# Mutations in a nanobody against a Geminicoccus cupin domain protein

The target was a cupin domain-containing protein from Geminicoccus.

Target sequence: MTNPRPQAFDPDLAIPPEGEATLEGYASDDGVLTTGTWTHAGGRLSAEFAYDEVCILLSGHVRLTDHSGYTAEFKAGETFVIPKGFKGTWETIEPVLKHYVIFDPSRKTS

Starting nanobody, numbered sequentially along the chain: QVQLVESGGGLVQPGRSLRLSCAASGYSISGKSMAWYRQAPGKQRELVASINSHGTKLYADSVKGRFTISRDNGKNTVYLQMNSLKPEDTAVYYCNVPSPNYWGQGTQVTVSS

Predicted complex (target, then binder):
């Protein structure tokens, strides 16, 4: 029998010169809570979020725009939530290093 | 040992469609993010689309509305449906698992008249 152990997010995931990188971290046994680190070098991505995601932005600058034109911007040091159902554009203005926490109760049967 | 094997590439005329597959073996894709990248001759490799374990899909602007990424965890396979192909889509397409950073060997897609 082994007690579960605390684990850190990986702060050292390198931002590639292009594209994205992901390092998955913790996942609860039922998959409802997952964490990790995501990087994105730059540019615009179309995104649809099927779950709530807490974003902890370690470096970078991001602009989120929905289909109505509503825009929110976040910079290094900020923590924000992308709520379930968001559809729009993720624009990486400056290279992003972010920790994320995903809450997805649809993975649980009860 | 982990292998990612891409298939479905080929030579097609502009406006046509292709469906790429990436079959994983020795590794379960459940709970993992999966991605498609492409690299044209003399160009840097670029992200085309990604899908996480919860179904969030990200697309490069250059393929938005034309390409669709999907996954079938039961078949341990990720797909890229490529519609309305253009000559600028010509590249080697790679399947990627970002963590732990696994890559396939690639499949050639050529769009030419």
């Amino acid at each position: 029998m082994t007690n579960p152990r605390p684990q850190a997010f990986d702060p050292d995931l390198a931002i590639p010169p292009e594209g994205e990188a992901t390092l998955e971290g913790y996942a609860s046994d039922d998959g409802v809570l997952t964490t990790g680190t995501w990087t994105h070098a730059g540019g615009r991505l179309s995104a649809e979020f099927a779950y709530d995601e807490v974003c902890i932005l370690l470096s970078g600058h991001v602009r989120l725009t929905d289909h109505s034109g509503y825009t929110a911007e976040f910079k290094a040091g900020e923590t924000f939530v992308i709520p379930k159902g968001f559809k729009g554009t993720w624009e990486t203005i400056e290279p992003v290093l972010k920790h994320y926490v995903i809450f997805d109760p649809s993975r649980k049967t009860s | 040992q982990v292998q990612l094997v891409e298939s479905g590439g080929g030579l097609v005329q502009p406006g046509r469609s292709l469906r790429l597959s990436c079959a994983a073996s020795g590794y379960s894709i459940s709970g993992k993010s999966m991605a498609w990248y492409r690299q044209a001759p003399g160009k840097q490799r670029e992200l085309v689309a990604s899908i996480n374990s919860h179904g969030t899909k990200l697309y490069a602007d250059s393929v938005k509305g034309r390409f669709t990424i999907s996954r079938d965890n039961g078949k341990n396979t990720v797909y890229l449906q490529m519609n309305s192909l253009k000559p600028e889509d010509t590249a080697v397409y790679y399947c990627n698992v970002p963590s732990p950073n696994y890559w396939g060997q690639g499949t050639q897609v050529t769009v030419s008249s």

All structures and binding effects described here were predicted by a model, and none was measured in an experiment.

1. Mutating proline 100 to arginine in the nanobody's CDR3 was computed to be favorable. The starting design had no reliable pose, and Arg100 made no consistent contact with the target, so the contacts did not explain the gain. This variant became the current lead.

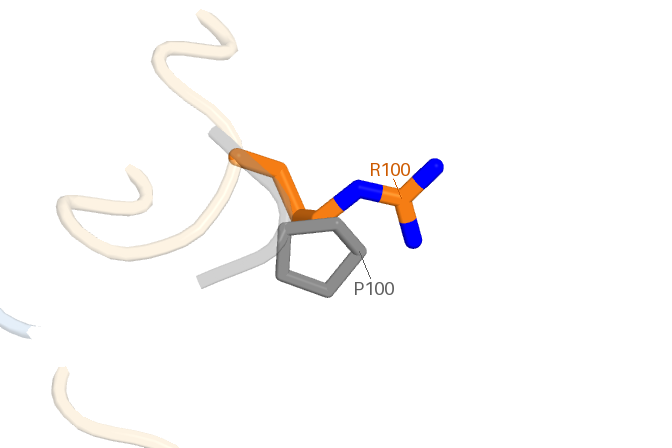
Proline 100 to arginine, with no target residue near enough to draw; close-ups show the old side chain in gray, the new one in orange and target residues in blue. Here and below, any dashes link polar atoms that lie close in one sampled model; the text counts only contacts that most of the models share.

2. With serine 53 changed to arginine and threonine 56 to glycine in CDR2, the variant far outperformed the current lead in silico and replaced it. Ser53 had hydrogen-bonded through its backbone to the target's Arg107. Arg53 kept that bond, packed against target Glu24 and Thr34, and bonded to the backbone of Tyr26 and Thr35, as suits a long side chain rich in hydrogen-bond donors. Gly56 gave up threonine's packing on target Phe49 and Tyr51 and its bond to Tyr51, which it now only grazed. The nanobody's Lys32 and Ser33 also engaged Glu24. Arginine seemed the likelier source of the gain, but neither mutation was tested alone.

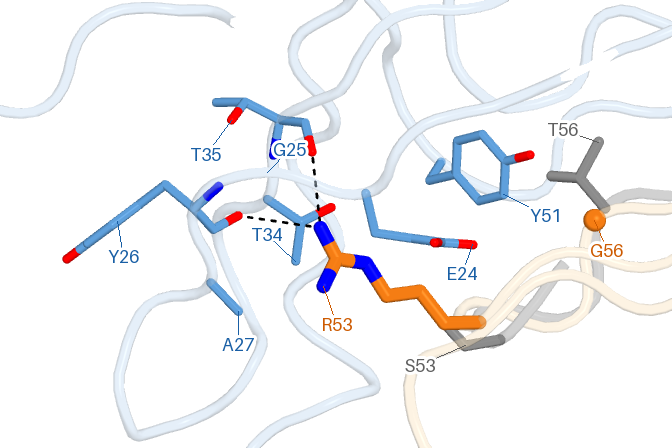
Serine 53 to arginine and threonine 56 to glycine, with target Glu24, Tyr26, Thr34, Thr35 and Tyr51.

3. Serine 50 to histidine and histidine 54 to glutamine, both in CDR2, made the nanobody less likely to bind, by the model. His50 preserved serine's hydrogen bond to target Glu20 and added packing there, while the nanobody's Pro98 and Ser99 settled against target Thr22. Gln54 retained the contacts with target Thr34, Tyr51 and Ile102, but lost those with Asp104 and Arg107. Those losses may have outweighed the added packing, and the current lead was kept.

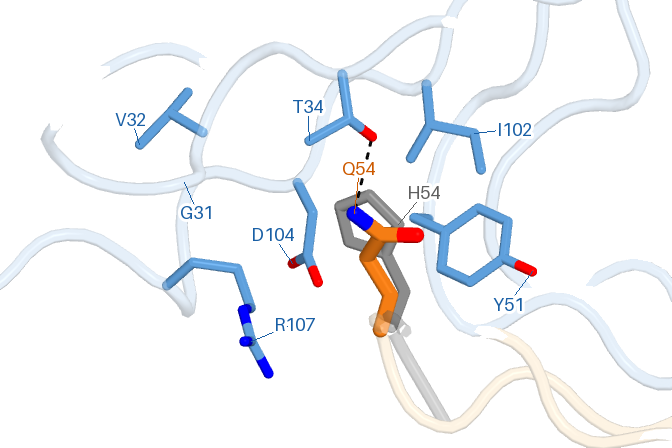
Histidine 54 to glutamine, with target Thr34, Tyr51, Ile102, Asp104 and Arg107.

4. Leucine 58 to glycine in CDR2, combined with serine 99 to threonine in CDR3, was computed to be strongly unfavorable. The model could no longer place the nanobody reliably. Leu58 had rested on a hydrophobic patch formed by the target's Trp38, Leu45 and Ala47, whereas Ser99 had only brushed Thr22 and Glu24. Stripping the side chain from that patch was the more plausible cause.

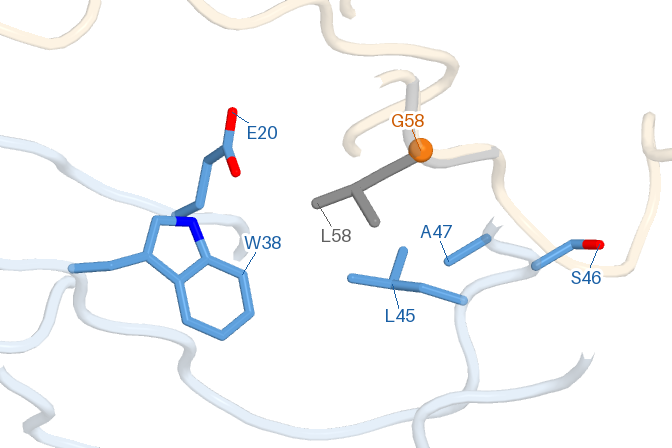
Leucine 58 to glycine, overlaid on the earlier pose, with target Trp38, Leu45 and Ala47.

5. A variant carrying serine 50 to asparagine and leucine 58 to valine underperformed badly in silico. It had no dependable pose. Asparagine is larger than the serine that had bonded to target Glu20, and valine has less reach than leucine toward target Trp38, Leu45 and Ala47. Either mismatch could have been responsible.

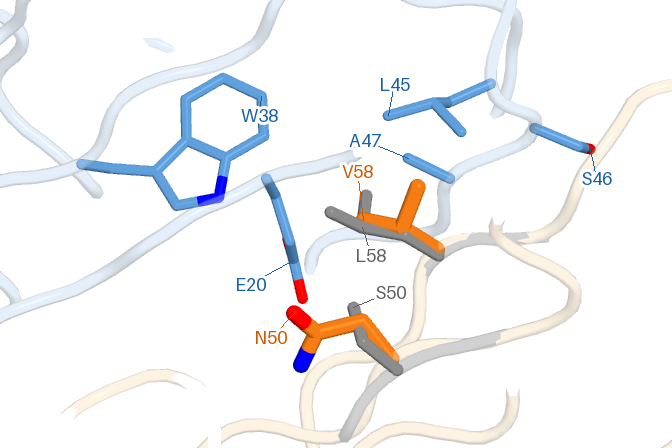
Serine 50 to asparagine and leucine 58 to valine, overlaid on the earlier pose, with target Glu20, Trp38, Leu45 and Ala47.

6. Changing serine 50 to glutamate and proline 98 to glycine left the nanobody much less likely to bind, by the model. No convincing complex emerged. Pro98, in CDR3, had lain only loosely against target residues Glu20 to Thr22. Glu50 replaced a hydrogen-bond partner of Glu20 with a like charge, so repulsion was a reasonable, though unproven, explanation.

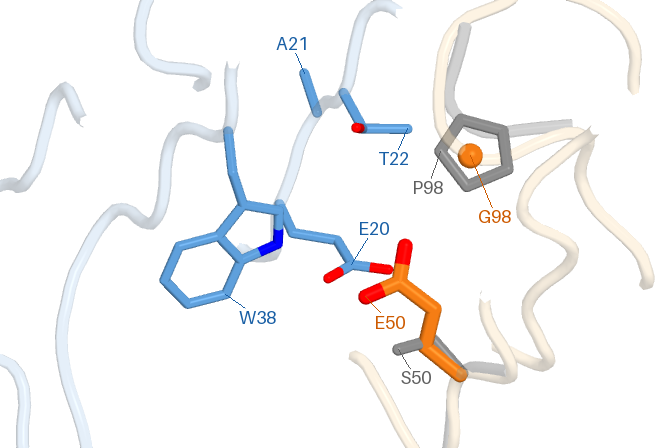
Serine 50 to glutamate and proline 98 to glycine, overlaid on the earlier pose, with target Glu20, Ala21 and Thr22.

7. Arginine 53 to valine, together with proline 98 to phenylalanine, was computed to be highly unfavorable. The pose became uncertain. Valine's short, nonpolar side chain could not reproduce arginine's bonds to the backbone of target Tyr26 and Thr35, and phenylalanine added bulk near Glu20 to Thr22. This variant could not separate the two effects.

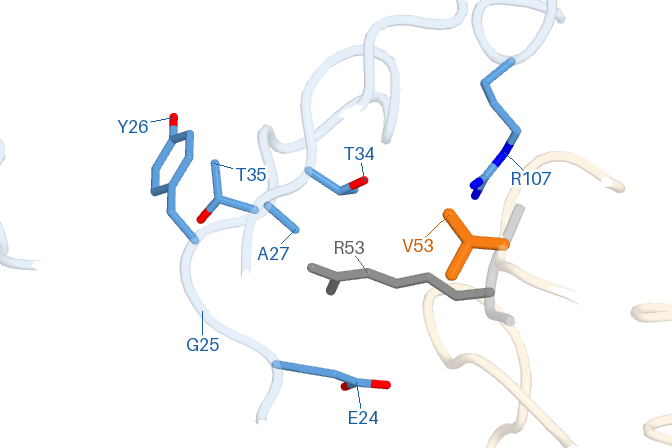
Arginine 53 to valine, with target Glu24, Tyr26, Thr34, Thr35 and Arg107.

8. The single mutation of leucine 58 to isoleucine greatly underperformed the current lead in silico. Although the two residues match in size and are similarly hydrophobic, the model found no reliable pose. Isoleucine branches closer to the backbone, which suggested that the target's Trp38, Leu45 and Ala47 patch selected for shape as well as nonpolar character.

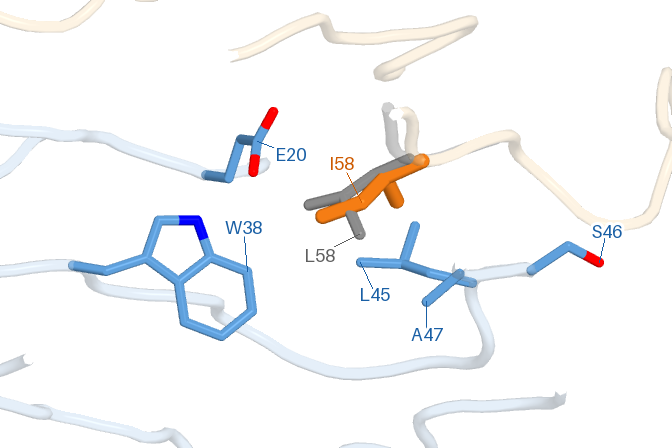
Leucine 58 to isoleucine, with target Trp38, Leu45 and Ala47.

9. Proline 98 to phenylalanine, this time alone, gave a variant far less likely to bind, by the model. It again lacked a settled pose. Proline's light contact with target Glu20, Ala21 and Thr22 apparently did not mean there was room for an aromatic ring. This mutation could therefore have accounted for variant 7, leaving the cost of Val53 unknown.

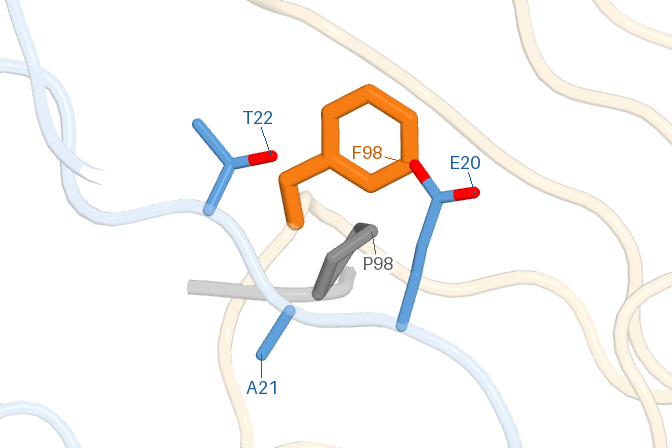
Proline 98 to phenylalanine, with target Glu20, Ala21 and Thr22.

10. Pairing serine 33 to glutamate in CDR1 with arginine 53 to tyrosine was computed to be very unfavorable. No binding arrangement was predicted with confidence. Ser33 had hydrogen-bonded to target Glu24 through its side chain and backbone, and Arg53 had packed against the same glutamate. Adding a negative charge and removing a positive one beside this acidic residue probably worked against binding.

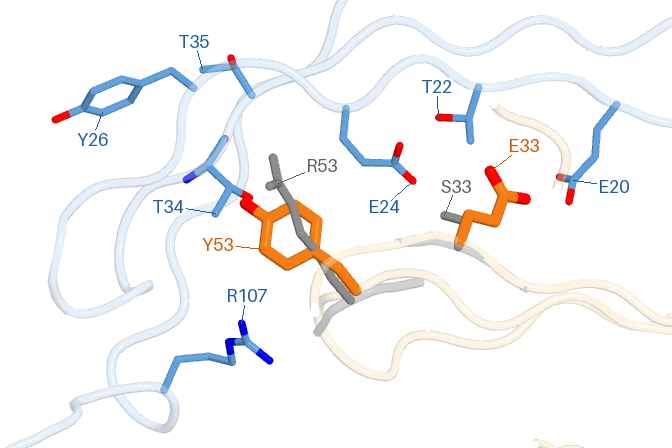
Serine 33 to glutamate and arginine 53 to tyrosine, overlaid on the earlier pose, with target Glu24, Tyr26, Thr34 and Thr35.

11. When glycine 56 was mutated to tryptophan and leucine 58 to histidine, the variant underperformed by a wide margin in silico. Its placement on the target was unresolved. Tryptophan introduced a large ring where glycine had skimmed target Tyr51, and histidine offered a flat, polar ring to the hydrophobic patch. Given the sensitivity of position 58, Trp56 could not be judged separately.

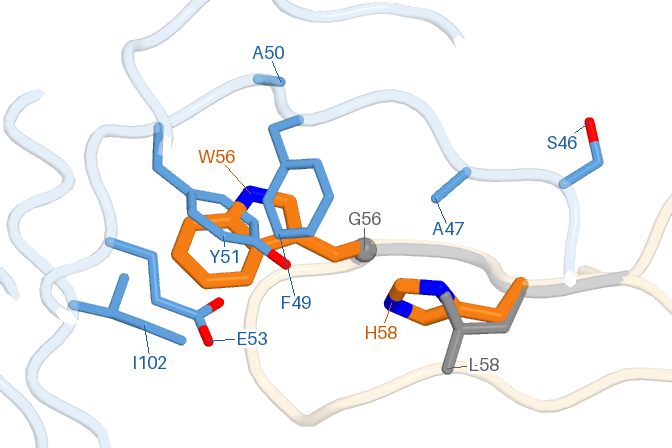
Glycine 56 to tryptophan and leucine 58 to histidine, overlaid on the earlier pose, with target Ala47, Phe49 and Tyr51.

12. Proline 98 to glycine and serine 99 to asparagine in CDR3 made the nanobody far more likely to bind, by the model, and this variant became the current lead. The old residues had made only glancing contact, whereas Gly98 and Asn99 formed backbone-to-backbone hydrogen bonds with Thr22 in a target strand. The nanobody's Ser33 also packed on Thr22, and its framework residues Gln44 and Arg45 packed on target Glu18. Glycine is flexible and has the backbone NH that proline lacks, which may have let the loop pair with the strand, although the credit belonged to the two mutations jointly. The result also pointed to Glu50 as the liability in variant 6.

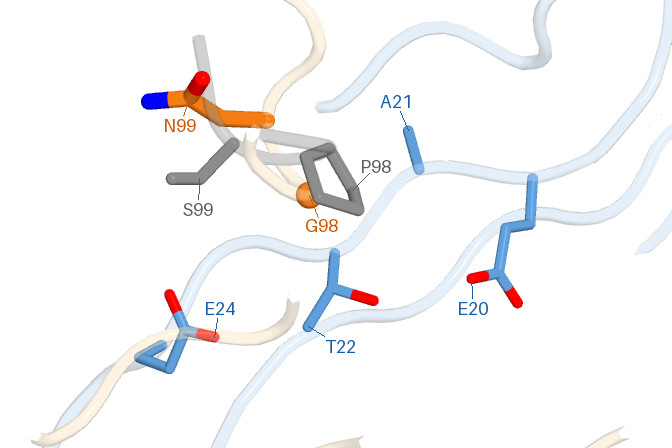
Proline 98 to glycine and serine 99 to asparagine, with target Glu20, Ala21, Thr22 and Glu24.

13. Leucine 58 to valine, made alone in the new lead, was computed to be severely unfavorable. Even with the revised CDR3, no trustworthy pose remained. Like isoleucine, valine branches next to the backbone, and it presumably could not match leucine's fit against target Trp38, Leu45 and Ala47.

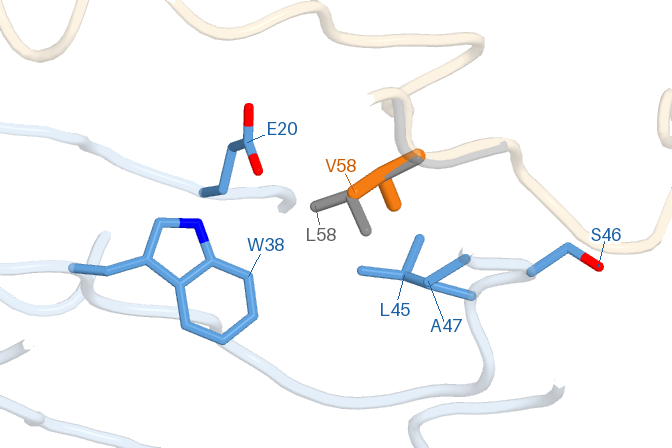
Leucine 58 to valine, overlaid on the earlier pose, with target Trp38, Leu45 and Ala47.

14. Mutating asparagine 52 to proline in CDR2 produced a variant that heavily underperformed in silico. The model could not settle on a complex. Asn52 had hydrogen-bonded to Tyr51 in a target loop. Proline removed that polar side chain and restricted the backbone, so it may also have displaced the neighboring nanobody residues Arg53 and His54.

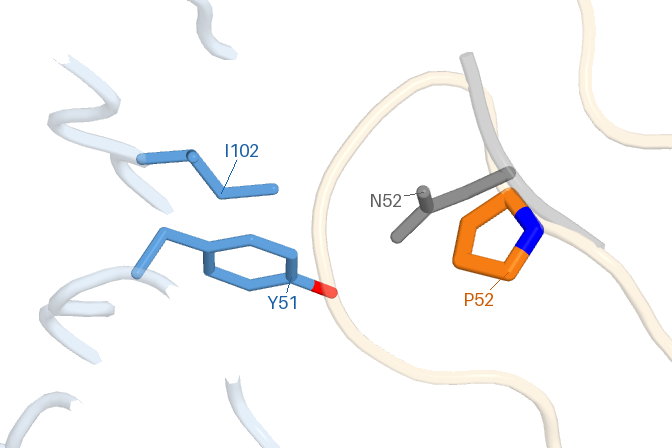
Asparagine 52 to proline, overlaid on the earlier pose, with target Tyr51 and Ile102.

15. With histidine 54 changed to methionine, the nanobody was much less likely to bind, by the model. His54 had hydrogen-bonded to target Thr34 and Asp104 and packed against these residues and Tyr51, Ile102 and Arg107. Met54 merely grazed Tyr51, and the backbone bond from the nanobody's Arg53 to Arg107 disappeared. Together with the partial contacts of glutamine in variant 3, this suggested a site that preferred a compact ring able to both pack and hydrogen-bond.

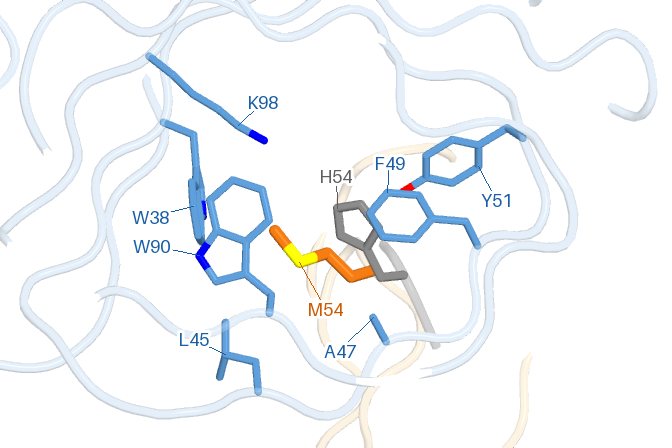
Histidine 54 to methionine, with the earlier nanobody overlaid on the new pose and target Trp38, Leu45, Phe49 and Tyr51 drawn.

16. Glycine 56 to glutamine was computed to be roughly neutral, and the current lead was retained. Gln56 packed on target Phe49 and Tyr51 and hydrogen-bonded to Tyr51, much as the original threonine had. The nanobody's Asp61 gained packing on target Arg44, but Leu58 lost contact with Trp38. These gains and losses may have offset one another.

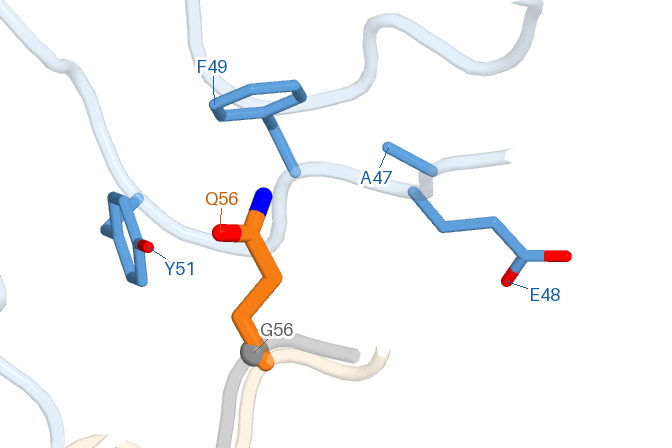
Glycine 56 to glutamine, with target Ala47, Phe49 and Tyr51.

17. Reverting arginine 100 to proline underperformed the current lead in silico. In the lead, Arg100 formed a salt bridge with target Glu18, bonded to the backbone of Glu18 and Glu20, and packed on Pro16 and Ala21. Proline made no lasting contact. The bonds from the nanobody's Gly98 and Asn99 to Thr22 were lost too, as was Gln44's packing on Glu18, and a new salt bridge from Lys32 to target Glu24 did not compensate. Arginine thus appeared to help anchor CDR3 on this acidic stretch.

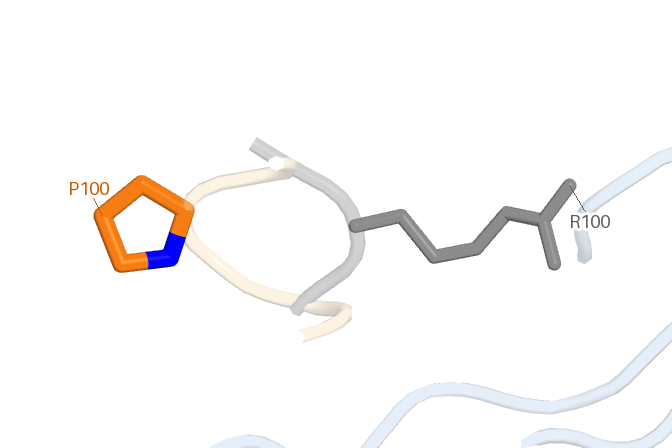
Arginine 100 to proline, with the earlier nanobody overlaid on the new pose and no target residue near enough to draw.

18. Asparagine 52 to leucine, combined with glycine 98 to phenylalanine, was computed to be strongly unfavorable. The variant had no reliable pose. Leucine's side chain could not supply the hydrogen bond to target Tyr51, and phenylalanine probably crowded the approach to Thr22. Position 98 had already rejected phenylalanine, so the effect of Leu52 remained unclear.

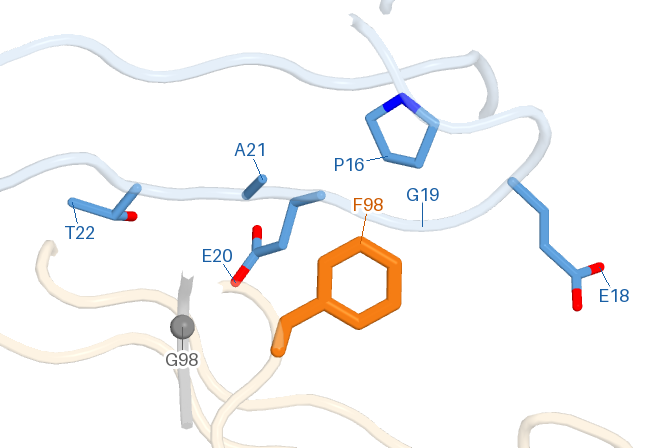
Glycine 98 to phenylalanine, with target Glu18, Glu20, Ala21 and Thr22.

The best design was variant 12, which had a confidently predicted interface and far outperformed the starting nanobody in silico. It carried five mutations: serine 53 to arginine, threonine 56 to glycine, proline 98 to glycine, serine 99 to asparagine and proline 100 to arginine.

Final sequence: QVQLVESGGGLVQPGRSLRLSCAASGYSISGKSMAWYRQAPGKQRELVASINRHGGKLYADSVKGRFTISRDNGKNTVYLQMNSLKPEDTAVYYCNVGNRNYWGQGTQVTVSS

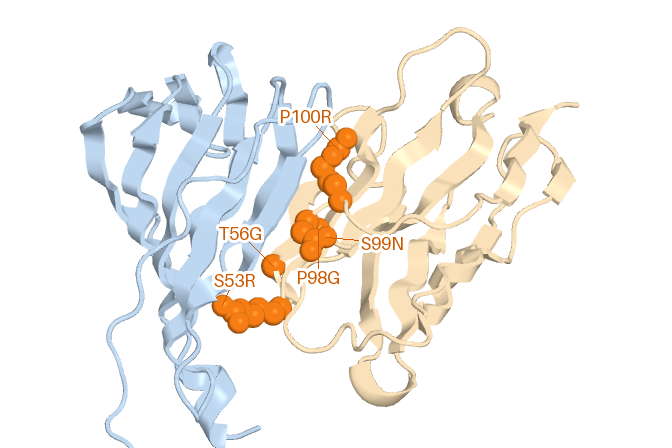
The final complex, with the target in pale blue, the nanobody in pale orange and the mutated side chains as orange spheres.

Along the target's acidic stretch from Glu18 to Glu24, the predictions favored positive charges and small hydrogen-bonding side chains. The nanobody's Arg100 and Arg45 paired with Glu18, Ser50 bonded to Glu20, and Ser33 bonded to Glu24, while Gly98 and Asn99 met the backbone of Thr22. In CDR2, the favored residues were arginine at 53 to reach the backbone of target Tyr26 and Thr35, histidine at 54 between Thr34 and Asp104, asparagine at 52 for Tyr51, and specifically leucine at 58 for the patch of Trp38, Leu45 and Ala47. Position 56 accepted either glycine or glutamine.

The predictions argued against replacing Leu58, even conservatively, and against methionine at 54, phenylalanine at 98 and proline at 52 or 100. They also disfavored glutamate at 33 or 50, facing the target's own glutamates, although that evidence came only from paired mutations.